Design review of an antibody Fv against a HigA family antidote protein

This site asks a binder to cover small nonpolar patches interspersed with acidic and basic side chains, on helices and their adjoining loops. Covering a charged group strips away its water, a cost that new interactions must repay. The target is a HigA family addiction module antidote protein from Gammaproteobacteria. All structures and binding outcomes here come from a structure prediction model, not from experiment.

Target sequence: MTMINPPHPGGLIAEYLEDYGVSLRALARDLDVSPSALSKVATGKTAISPDMALRLEAGLGIAARLWLAMQAAYDLSRARAVLDLSRVVPSPHTHNALTH

Starting Fv: VH: QVQLVQSGAEVKKPGSSVKVSCKASGGTSNRMNVSWVRQAPGQGLEWMGGISQTVDDINYAQKFQGRVTITADESTSTAYMELSSLRSEDTAVYYCARMKRSRGSGGSGNIISFDIWGQGTTVTVSS VL: QSALTQPASVSASPGQSITISCTGTSSDVGALNYVSWYQQHPGKAPKLLIFDVSRRASGVSHRFSGSKSGNTASLTISGLQAEDEADYYCSSLAGPDIWVFGTGTKVTVL

Predicted complex (target, then binder):
């Protein structure tokens, strides 16, 4: 199912900090990142990188691939809202074509 | 029950500063996650800025950037908003409001609403 | 950051339903992300009614409902009562951790 307006995945980090009463500084220490870097991800100001996704997997138990998939879904949703694709020319070789 | 109690009314001269406090009580956490919203007489609500101690983040509306400073003290569960270089058009009621995080449709907690409001602080700027 | 546009006033008789619109542009509202609605009685602080377009806050009457279509969000008050006479504001996320309020609508119960 494609989400029409997916939230930024950093919200899961903010939810964790709130639900378990963990300080941002304590989580940043446990993930071996700066508090600033973690705050930017948690607030959606910075995308989740593969490096951060692996740290979040190791620290929070949510798979790195899932973090990256959520980030990609968010980025696509935002891009679709503003991008004008009307001048893109569909390939006659791959659109509505059977290939063998 | 969580409540936000603000400091009392202030009368100020142009060019001065005002610092309004917002104390949270009745909660289980001392973290302050609040926004400041003002309302001039007969006018609508205007978002000024906010602080989240949960994610160590502070944001200001562009209109107030450089004149407003928002801080919070976790040890007293109190947030502060200071507005400098006051002018007559800064005459307003100033509210603090809790930023409540809720789970969105995608399952992340990224929905913010202002679910609890302080009683408001009237700031009057006159010569 | 532009305010969201609301009608200045709406009125109806007790028992009727009213709808308050909240309109932005794609640049100002970002497709009306995370719309909330607030009620404010004279001299009182605002009170949260609806968040995330259509979800009622705890303790809010089912007479209040929210919806969205395109760049317009709507608050509907069914079974209008005298105590519903107040000012109503929408809000939306206008950028990363930046909010904007609507211009406000005065509801009068005739």
């Amino acid at each position: 199912m494609t989400m029409i307006n997916p939230p930024h995945p950093g919200g899961l980090i903010a939810e964790y900090l709130e639900d378990y009463g963990v300080s941002l500084r304590a989580l940043a220490r446990d993930l071996d990142v700066s508090p600033s870097a973690l705050s930017k991800v948690a607030t959606g100001k910075t995308a989740i990188s593969p490096d951060m996704a692996l740290r979040l997997e190791a620290g929070l138990g949510i798979a790195a691939r899932l973090w990256l998939a959520m980030q990609a879904a968010y980025d696509l949703s935002r891009a679709r809202a503003v991008l004008d694709l009307s001048r893109v020319v569909p390939s006659p070789h791959t659109h509505n074509a059977l290939t063998h | 029950q969580v409540q936000l109690v603000q400091s009392g009314a202030e009368v100020k001269k142009p060019g001065s500063s005002v610092k309004v406090s917002c104390k949270a009580s009745g909660g289980t956490s001392n973290r302050m996650n609040v926004s400041w919203v003002r309302q001039a007489p007969g006018q609508g609500l205007e978002w000024m800025g906010g602080i989240s101690q949960t994610v160590d983040d502070i944001n200001y509306a562009q209109k107030f950037q450089g004149r407003v400073t928002i801080t919070a003290d976790e040890s007293t569960s109190t947030a502060y908003m200071e507005l400098s270089s006051l002018r007559s058009e800064d005459t307003a009621v100033y509210y603090c409001a809790r930023m409540k995080r809720s789970r969105g449709s995608g399952g992340s907690g990224n929905i913010i609403s202002f679910d609890i409001w302080g009683q408001g602080t009237t700031v009057t700027v006159s010569s | 950051q532009s305010a969201l546009t609301q009608p200045a006033s709406v009125s109806a008789s007790p028992g009727q339903s009213i709808t308050i619109s909240c309109t932005g542009t794609s640049s100002d509202v970002g497709a009306l992300n995370y719309v909330s609605w607030y009620q404010q009685h004279p001299g009182k602080a605002p009170k949260l009614l609806i968040f995330d377009v259509s979800r009622r806050a705890s303790g809010v009457s089912h007479r209040f409902s929210g919806s969205k279509s395109g760049n317009t969000a709507s608050l509907t008050i069914s079974g209008l009562q005298a105590e519903d006479e107040a000012d109503y504001y929408c809000s939306s996320l206008a950028g990363p951790d930046i909010w904007v309020f609507g211009t406000g609508t005065k509801v009068t119960v005739l």

The prefixes H: and L: mark the binder's heavy and light chains, and unprefixed residues belong to the target. Numbering is sequential along each chain, with no antibody scheme. Each round modifies the baseline, the best design so far, and is compared with it.

Round 1 tries H:T54->E + H:N59->D in CDR-H2. The threonine rests against L17 and E18, and the asparagine hydrogen bonds to K45. The pair is predicted to be severely damaging, and the Fv has no reliable placement. Repulsion between the new glutamate and E18 is plausible, though the aspartate may also contribute.

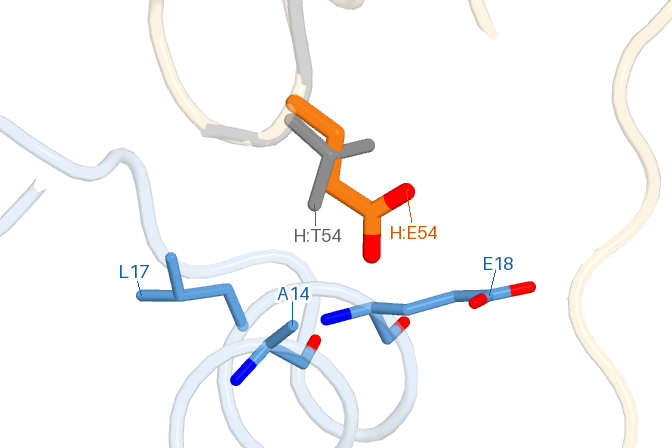
H:T54->E beside A14, L17 and E18, with the old side chain gray, the new one orange and target residues blue. These views use one predicted model apiece and draw its polar contacts as dashes; a bond that most other predictions lack is treated as absent in the text.

Round 2 makes H:V55->P + H:S105->G. The valine contacts A14 and T43 while its backbone hydrogen bonds to S39; the serine, in CDR-H3, grazes M3. The variant scores far below the baseline, with an uncertain pose. Proline may distort a backbone that touches the target directly, and glycine may loosen an already flexible loop.

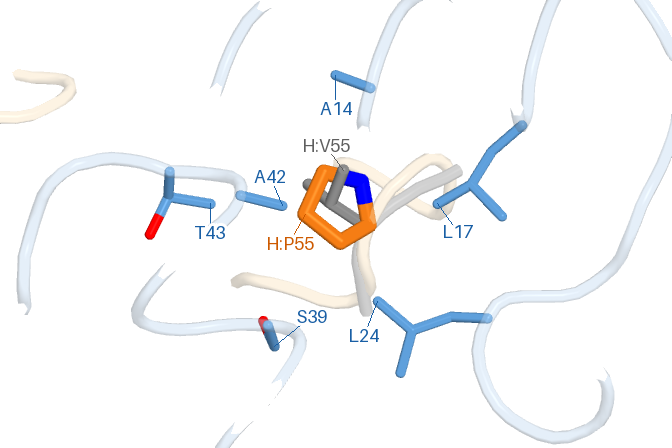
H:V55->P, laid onto the earlier pose, with A14, L17, L24, S39, A42 and T43.

Round 3, H:V55->I + H:N110->Q, changes the same valine and a CDR-H3 asparagine lying against P7. Heavy damage is predicted, and no dependable complex emerges. Each substitution adds just one methylene, which suggests that at least one position is sensitive to exact shape.

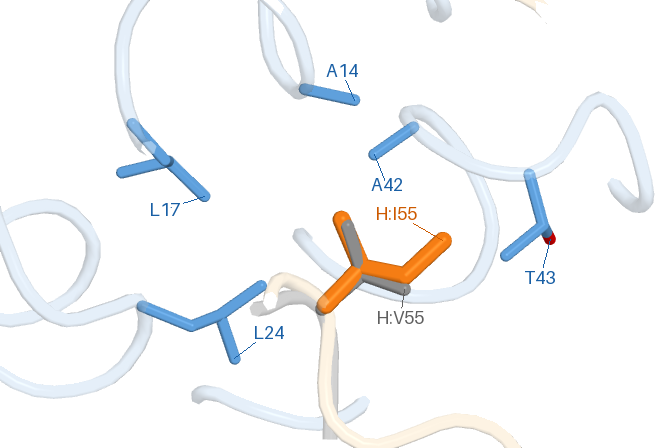
H:V55->I among A14, L17, L24, A42 and T43.

Round 4 brings H:D56->E + H:I111->P. The CDR-H2 aspartate contacts L24 and hydrogen bonds through its backbone to S39; the CDR-H3 isoleucine has no lasting target contact. The pair is predicted to be tolerated, scoring about level, and is not kept. In a shifted pose, H:E56 retains those contacts and adds packing and a salt bridge with R25, while H:R103 pairs with D19. The proline stays off the target. The contacts do not explain why the added bridges bring no gain.

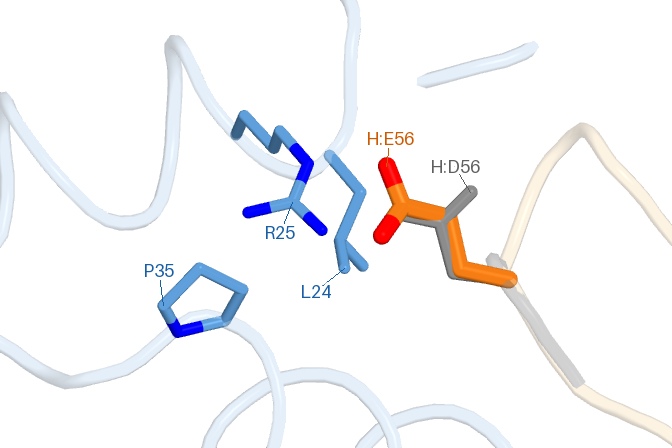
H:D56->E near L24, R25 and P35.

Round 5 revisits that aspartate with H:D56->Q + H:G107->P, also replacing a CDR-H3 glycine that brushes L12 and E15. It scores below the baseline. Glutamine preserves the L24 and S39 contacts, and proline makes no steady contact. The pose shifts, bringing H:R101 against E15 and L:Y34 against P7. Losing a negative charge near R25, or restricting the loop, could be responsible.

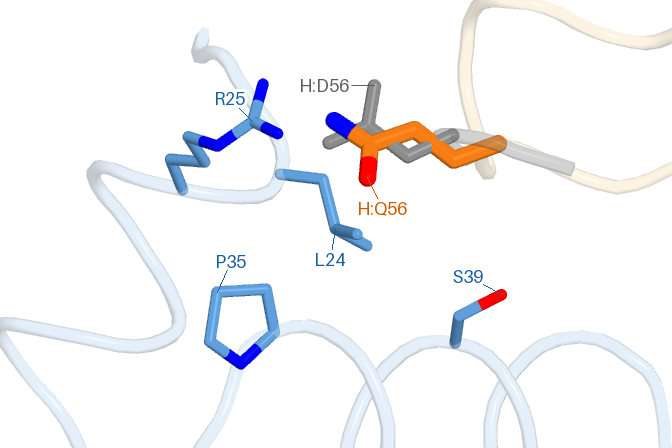
H:D56->Q with L24, R25, P35 and S39.

Round 6 is H:R31->L + H:D57->N. The CDR-H1 arginine hydrogen bonds to the backbone of L17, G21 and V22, and the CDR-H2 aspartate contacts T43 and forms a salt bridge with K45. The change is predicted to be highly damaging and leaves the pose unresolved. Leucine's side chain cannot donate hydrogen bonds and asparagine lacks the charge, so either loss may matter.

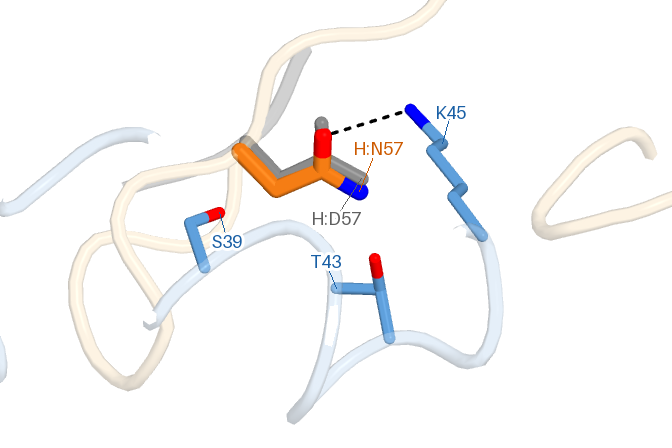
H:D57->N beside S39, T43 and K45.

Round 7 uses H:D57->Y + H:S108->K, replacing the partner of K45 and a CDR-H3 serine tucked against P7, G11 and L12. The result falls far below the baseline, with no trustworthy placement. Tyrosine cannot supply the salt bridge, and lysine may be too long for the serine's space.

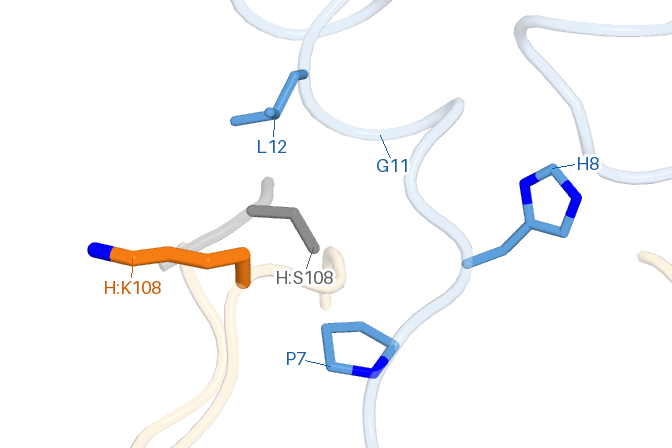
H:S108->K, laid onto the earlier pose, with P7, H8, G11 and L12.

Round 8, H:T54->R + H:S108->Y, replaces that serine and the threonine against L17 and E18. It is predicted to be strongly damaging, and the binding mode is uncertain. Arginine could in principle pair with E18, but both new residues are much larger than the old, making crowding a reasonable suspicion.

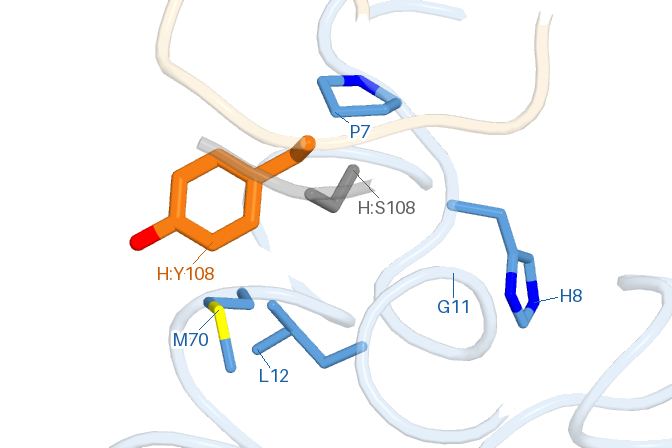
H:S108->Y near P7, H8, G11, L12 and M70.

Round 9 tests H:D56->W + H:N110->G, at the positions touching L24 and P7 respectively. The design scores below the baseline and cannot be placed with confidence. Tryptophan trades charge for bulk near R25, while glycine removes the side chain beside P7; either could account for the decline.

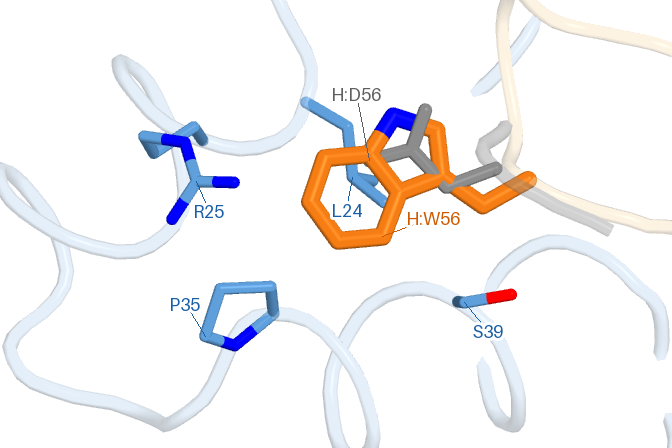
H:D56->W with L24, R25, P35 and S39.

Round 10 combines H:D56->E + L:A31->N. The aspartate touches L24 and S39, and the CDR-L1 alanine has no persistent contact. This pair is predicted to be advantageous, and both substitutions enter the baseline. H:E56 lies against L24 and R25 and forms a salt bridge with R25, though its backbone bond to S39 is gone. L:N31 grazes N5. Glutamate's extra length probably lets it reach the arginine, but the same bridge comes without a gain in round 4, so the accompanying substitution seems to matter in one round or both.

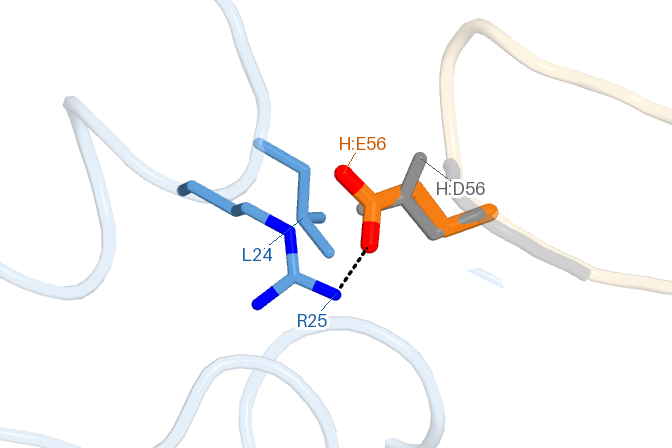
H:D56->E beside L24 and R25.

Round 11 introduces H:S52->D + H:G104->S, in CDR-H2 and CDR-H3, where neither old residue steadily touches the target. The variant scores above the baseline, and both substitutions are carried forward. The new residues make no steady contact either, but the pose shifts: H:N33 gains a hydrogen bond to E18, H:R103 a salt bridge with E18, and H:V55 a contact with A42. The benefit appears indirect, perhaps through loop shape, and cannot be assigned to one substitution.

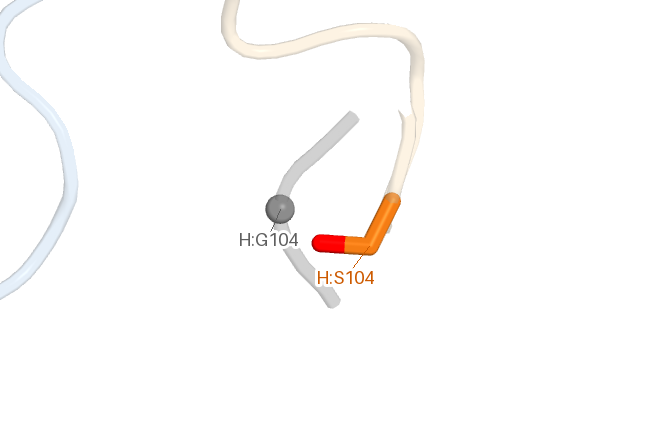
H:G104->S, with no target residue close enough to be drawn.

Round 12 makes H:D57->I + L:Y34->Q. The aspartate still engages T43 and K45, while the CDR-L1 tyrosine lightly touches N5 and P7. Severe damage is predicted, with no settled pose. Isoleucine would deprive K45 of its acidic partner, although losing the aromatic ring may also hurt.

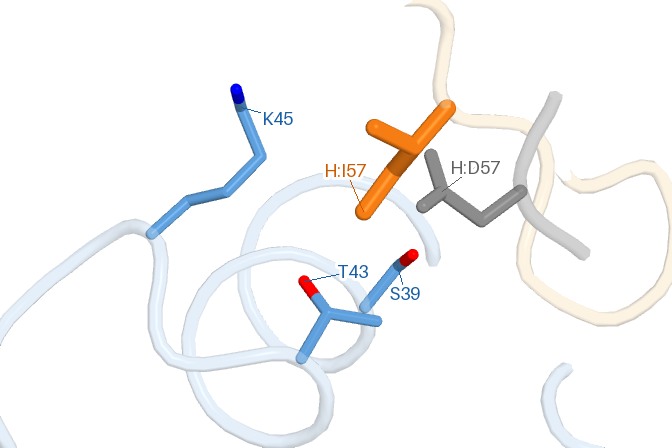
H:D57->I with S39, T43 and K45.

Round 13 tries H:R31->N + H:G106->L. The arginine now hydrogen bonds to the backbone of L17 and V22, and the CDR-H3 glycine has no regular contact. The pair scores below the baseline. Neither new residue holds a target contact, though H:T54 gains a hydrogen bond to E18. Asparagine is probably too short to reach the carbonyls that arginine does.

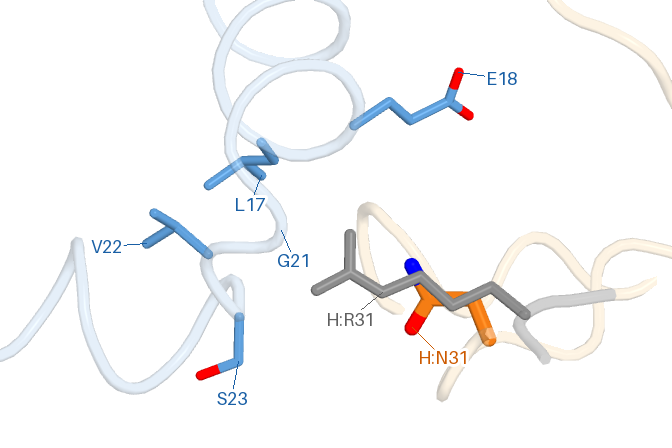
H:R31->N near L17, E18, G21, V22 and S23.

Round 14 is H:G107->L + H:N110->S. In this baseline the glycine has no steady contact, while the asparagine rests on P7 and H8 and hydrogen bonds to the H8 backbone. The substitutions are predicted to be very damaging. Serine only skims P7, G11 and E15, and leucine finds no partner. As the pose shifts, L:Y34 meets P7, but H:R103 loses its bridges to E18 and D19. The loop's seating near P7 may help position its charged contacts.

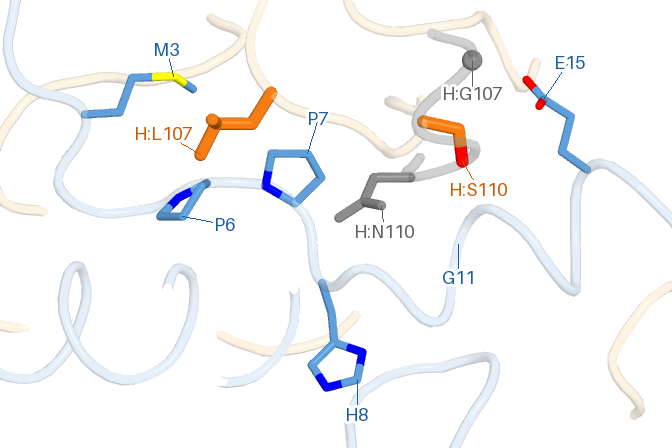
H:G107->L + H:N110->S with M3, P6, P7, H8, G11 and E15.

Round 15, H:G107->I + H:S108->R, changes the same glycine and its neighbor, which now just brushes G11, L12 and E15. It scores far below the baseline. Isoleucine contacts M3 and P7, and arginine grazes P7. The altered pose puts H:N110 against G11 and L:Y34 against P7, but breaks the H:R103 bridge to E18 and the H:N110 bond to H8. The added packing apparently cannot replace those polar interactions.

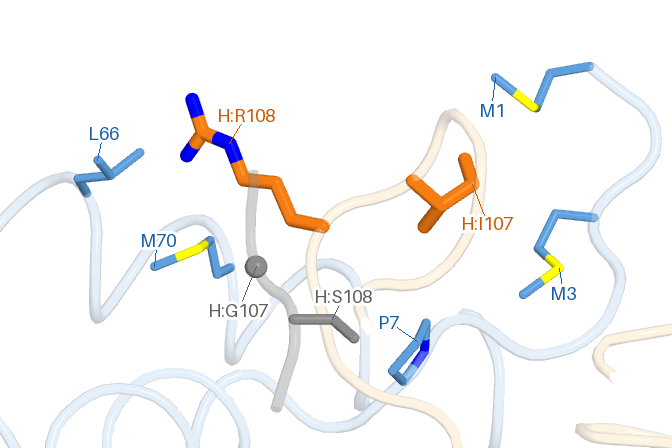
H:G107->I + H:S108->R with M1, M3, P7, L66 and M70, the old binder laid onto the new pose.

Round 16 applies H:G107->Y + H:G109->D. Of these glycines, only H:G109 makes even light contact, with G11, A14 and E15. The pair is predicted to be severely damaging and yields no reliable complex. Aspartate may be repelled by E15, and losing both glycines may prevent the loop from turning as before.

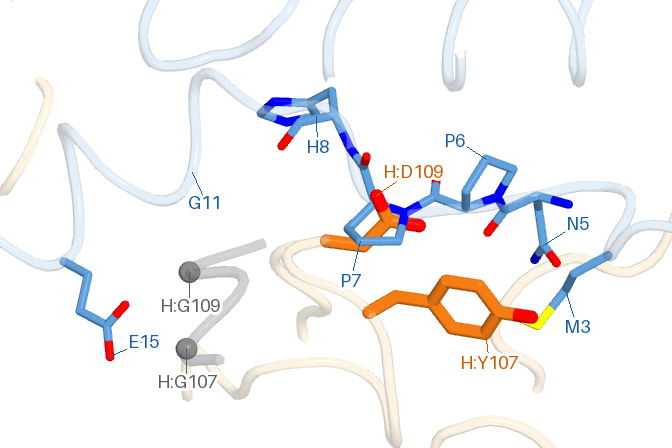
H:G107->Y + H:G109->D, laid onto the earlier pose, with M3, N5, P6, P7, H8, G11 and E15.

Round 17 tests H:R101->D + H:N110->S. The CDR-H3 arginine lies against A14 and forms a salt bridge with E18; the asparagine holds P7 and H8. The variant lands far below the baseline, its pose undetermined. Charge reversal beside E18 is a likely cause, but H:N110->S also features in the large drop of round 14.

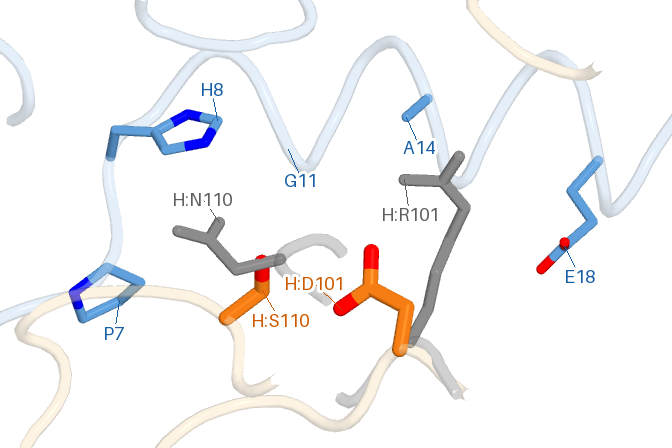
H:R101->D + H:N110->S, laid onto the earlier pose, with P7, H8, G11, A14 and E18.

Round 18 makes H:D57->Y + L:D97->Y. The first aspartate contacts T43 and pairs with K45; the second, in CDR-L3, grazes both. Heavy damage is predicted, without a credible placement. Replacing both acids near K45 with bulky rings probably spoils the local charge match.

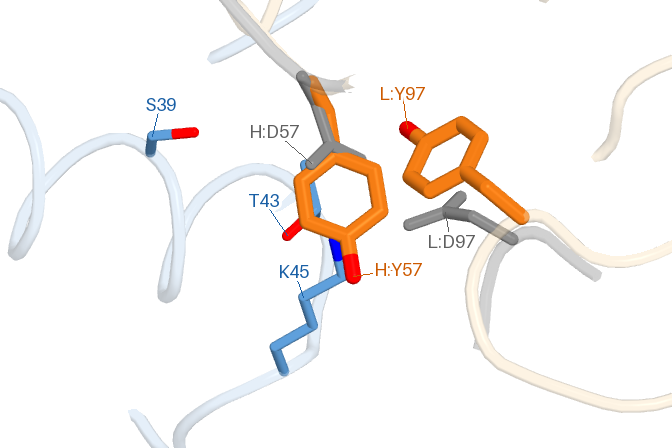
H:D57->Y + L:D97->Y, laid onto the earlier pose, with S39, T43 and K45.

The best design is that of round 11, carrying H:S52->D + H:D56->E + H:G104->S + L:A31->N. It scores far above the start, and its predicted interface is moderately confident.

Final Fv: VH: QVQLVQSGAEVKKPGSSVKVSCKASGGTSNRMNVSWVRQAPGQGLEWMGGIDQTVEDINYAQKFQGRVTITADESTSTAYMELSSLRSEDTAVYYCARMKRSRSSGGSGNIISFDIWGQGTTVTVSS VL: QSALTQPASVSASPGQSITISCTGTSSDVGNLNYVSWYQQHPGKAPKLLIFDVSRRASGVSHRFSGSKSGNTASLTISGLQAEDEADYYCSSLAGPDIWVFGTGTKVTVL

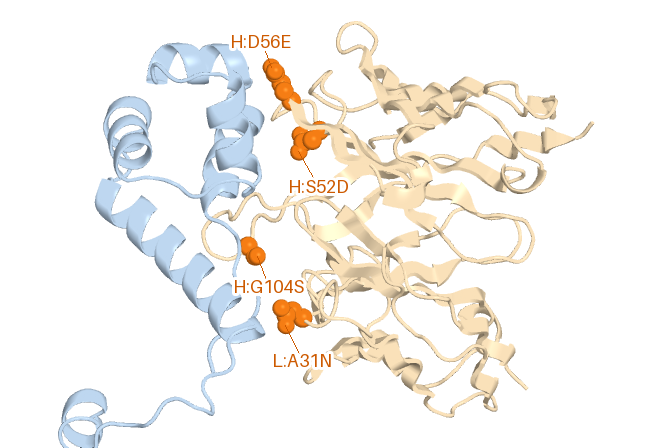
The whole final complex, with the target pale blue, the binder pale orange and side chains that differ from the start as orange spheres.

The predictions favor a binder that matches this target's charges patch by patch. The acidic helix calls for basic residues: H:R101 pairs with E18, and H:R103 with E15, E18 and D19, supported by a hydrogen bond from H:N33 to E18. The target's basic residues call for acids, with H:E56 reaching R25 and H:D57 meeting K45 alongside H:N59. Compact side chains suit the surface between, H:T54 against L17 and E18, and H:V55 against A14, A42 and T43. Exposed backbone takes hydrogen bonds from the long H:R31 at L17 and V22, and from H:N110 at H8. At the edge, L:N31 rests on I4 and L:N33 bonds to N5.

The predictions disfavor variants that remove those charge partners, shorten H:R31, replace H:T54, H:V55 or H:N110, or add bulk from H:G107 through H:G109. Because substitutions always come in pairs, each positional preference is an inference. Small polar substitutions at loop positions without direct contact accompany both predicted gains, and are worth exploring while the central contacts are preserved.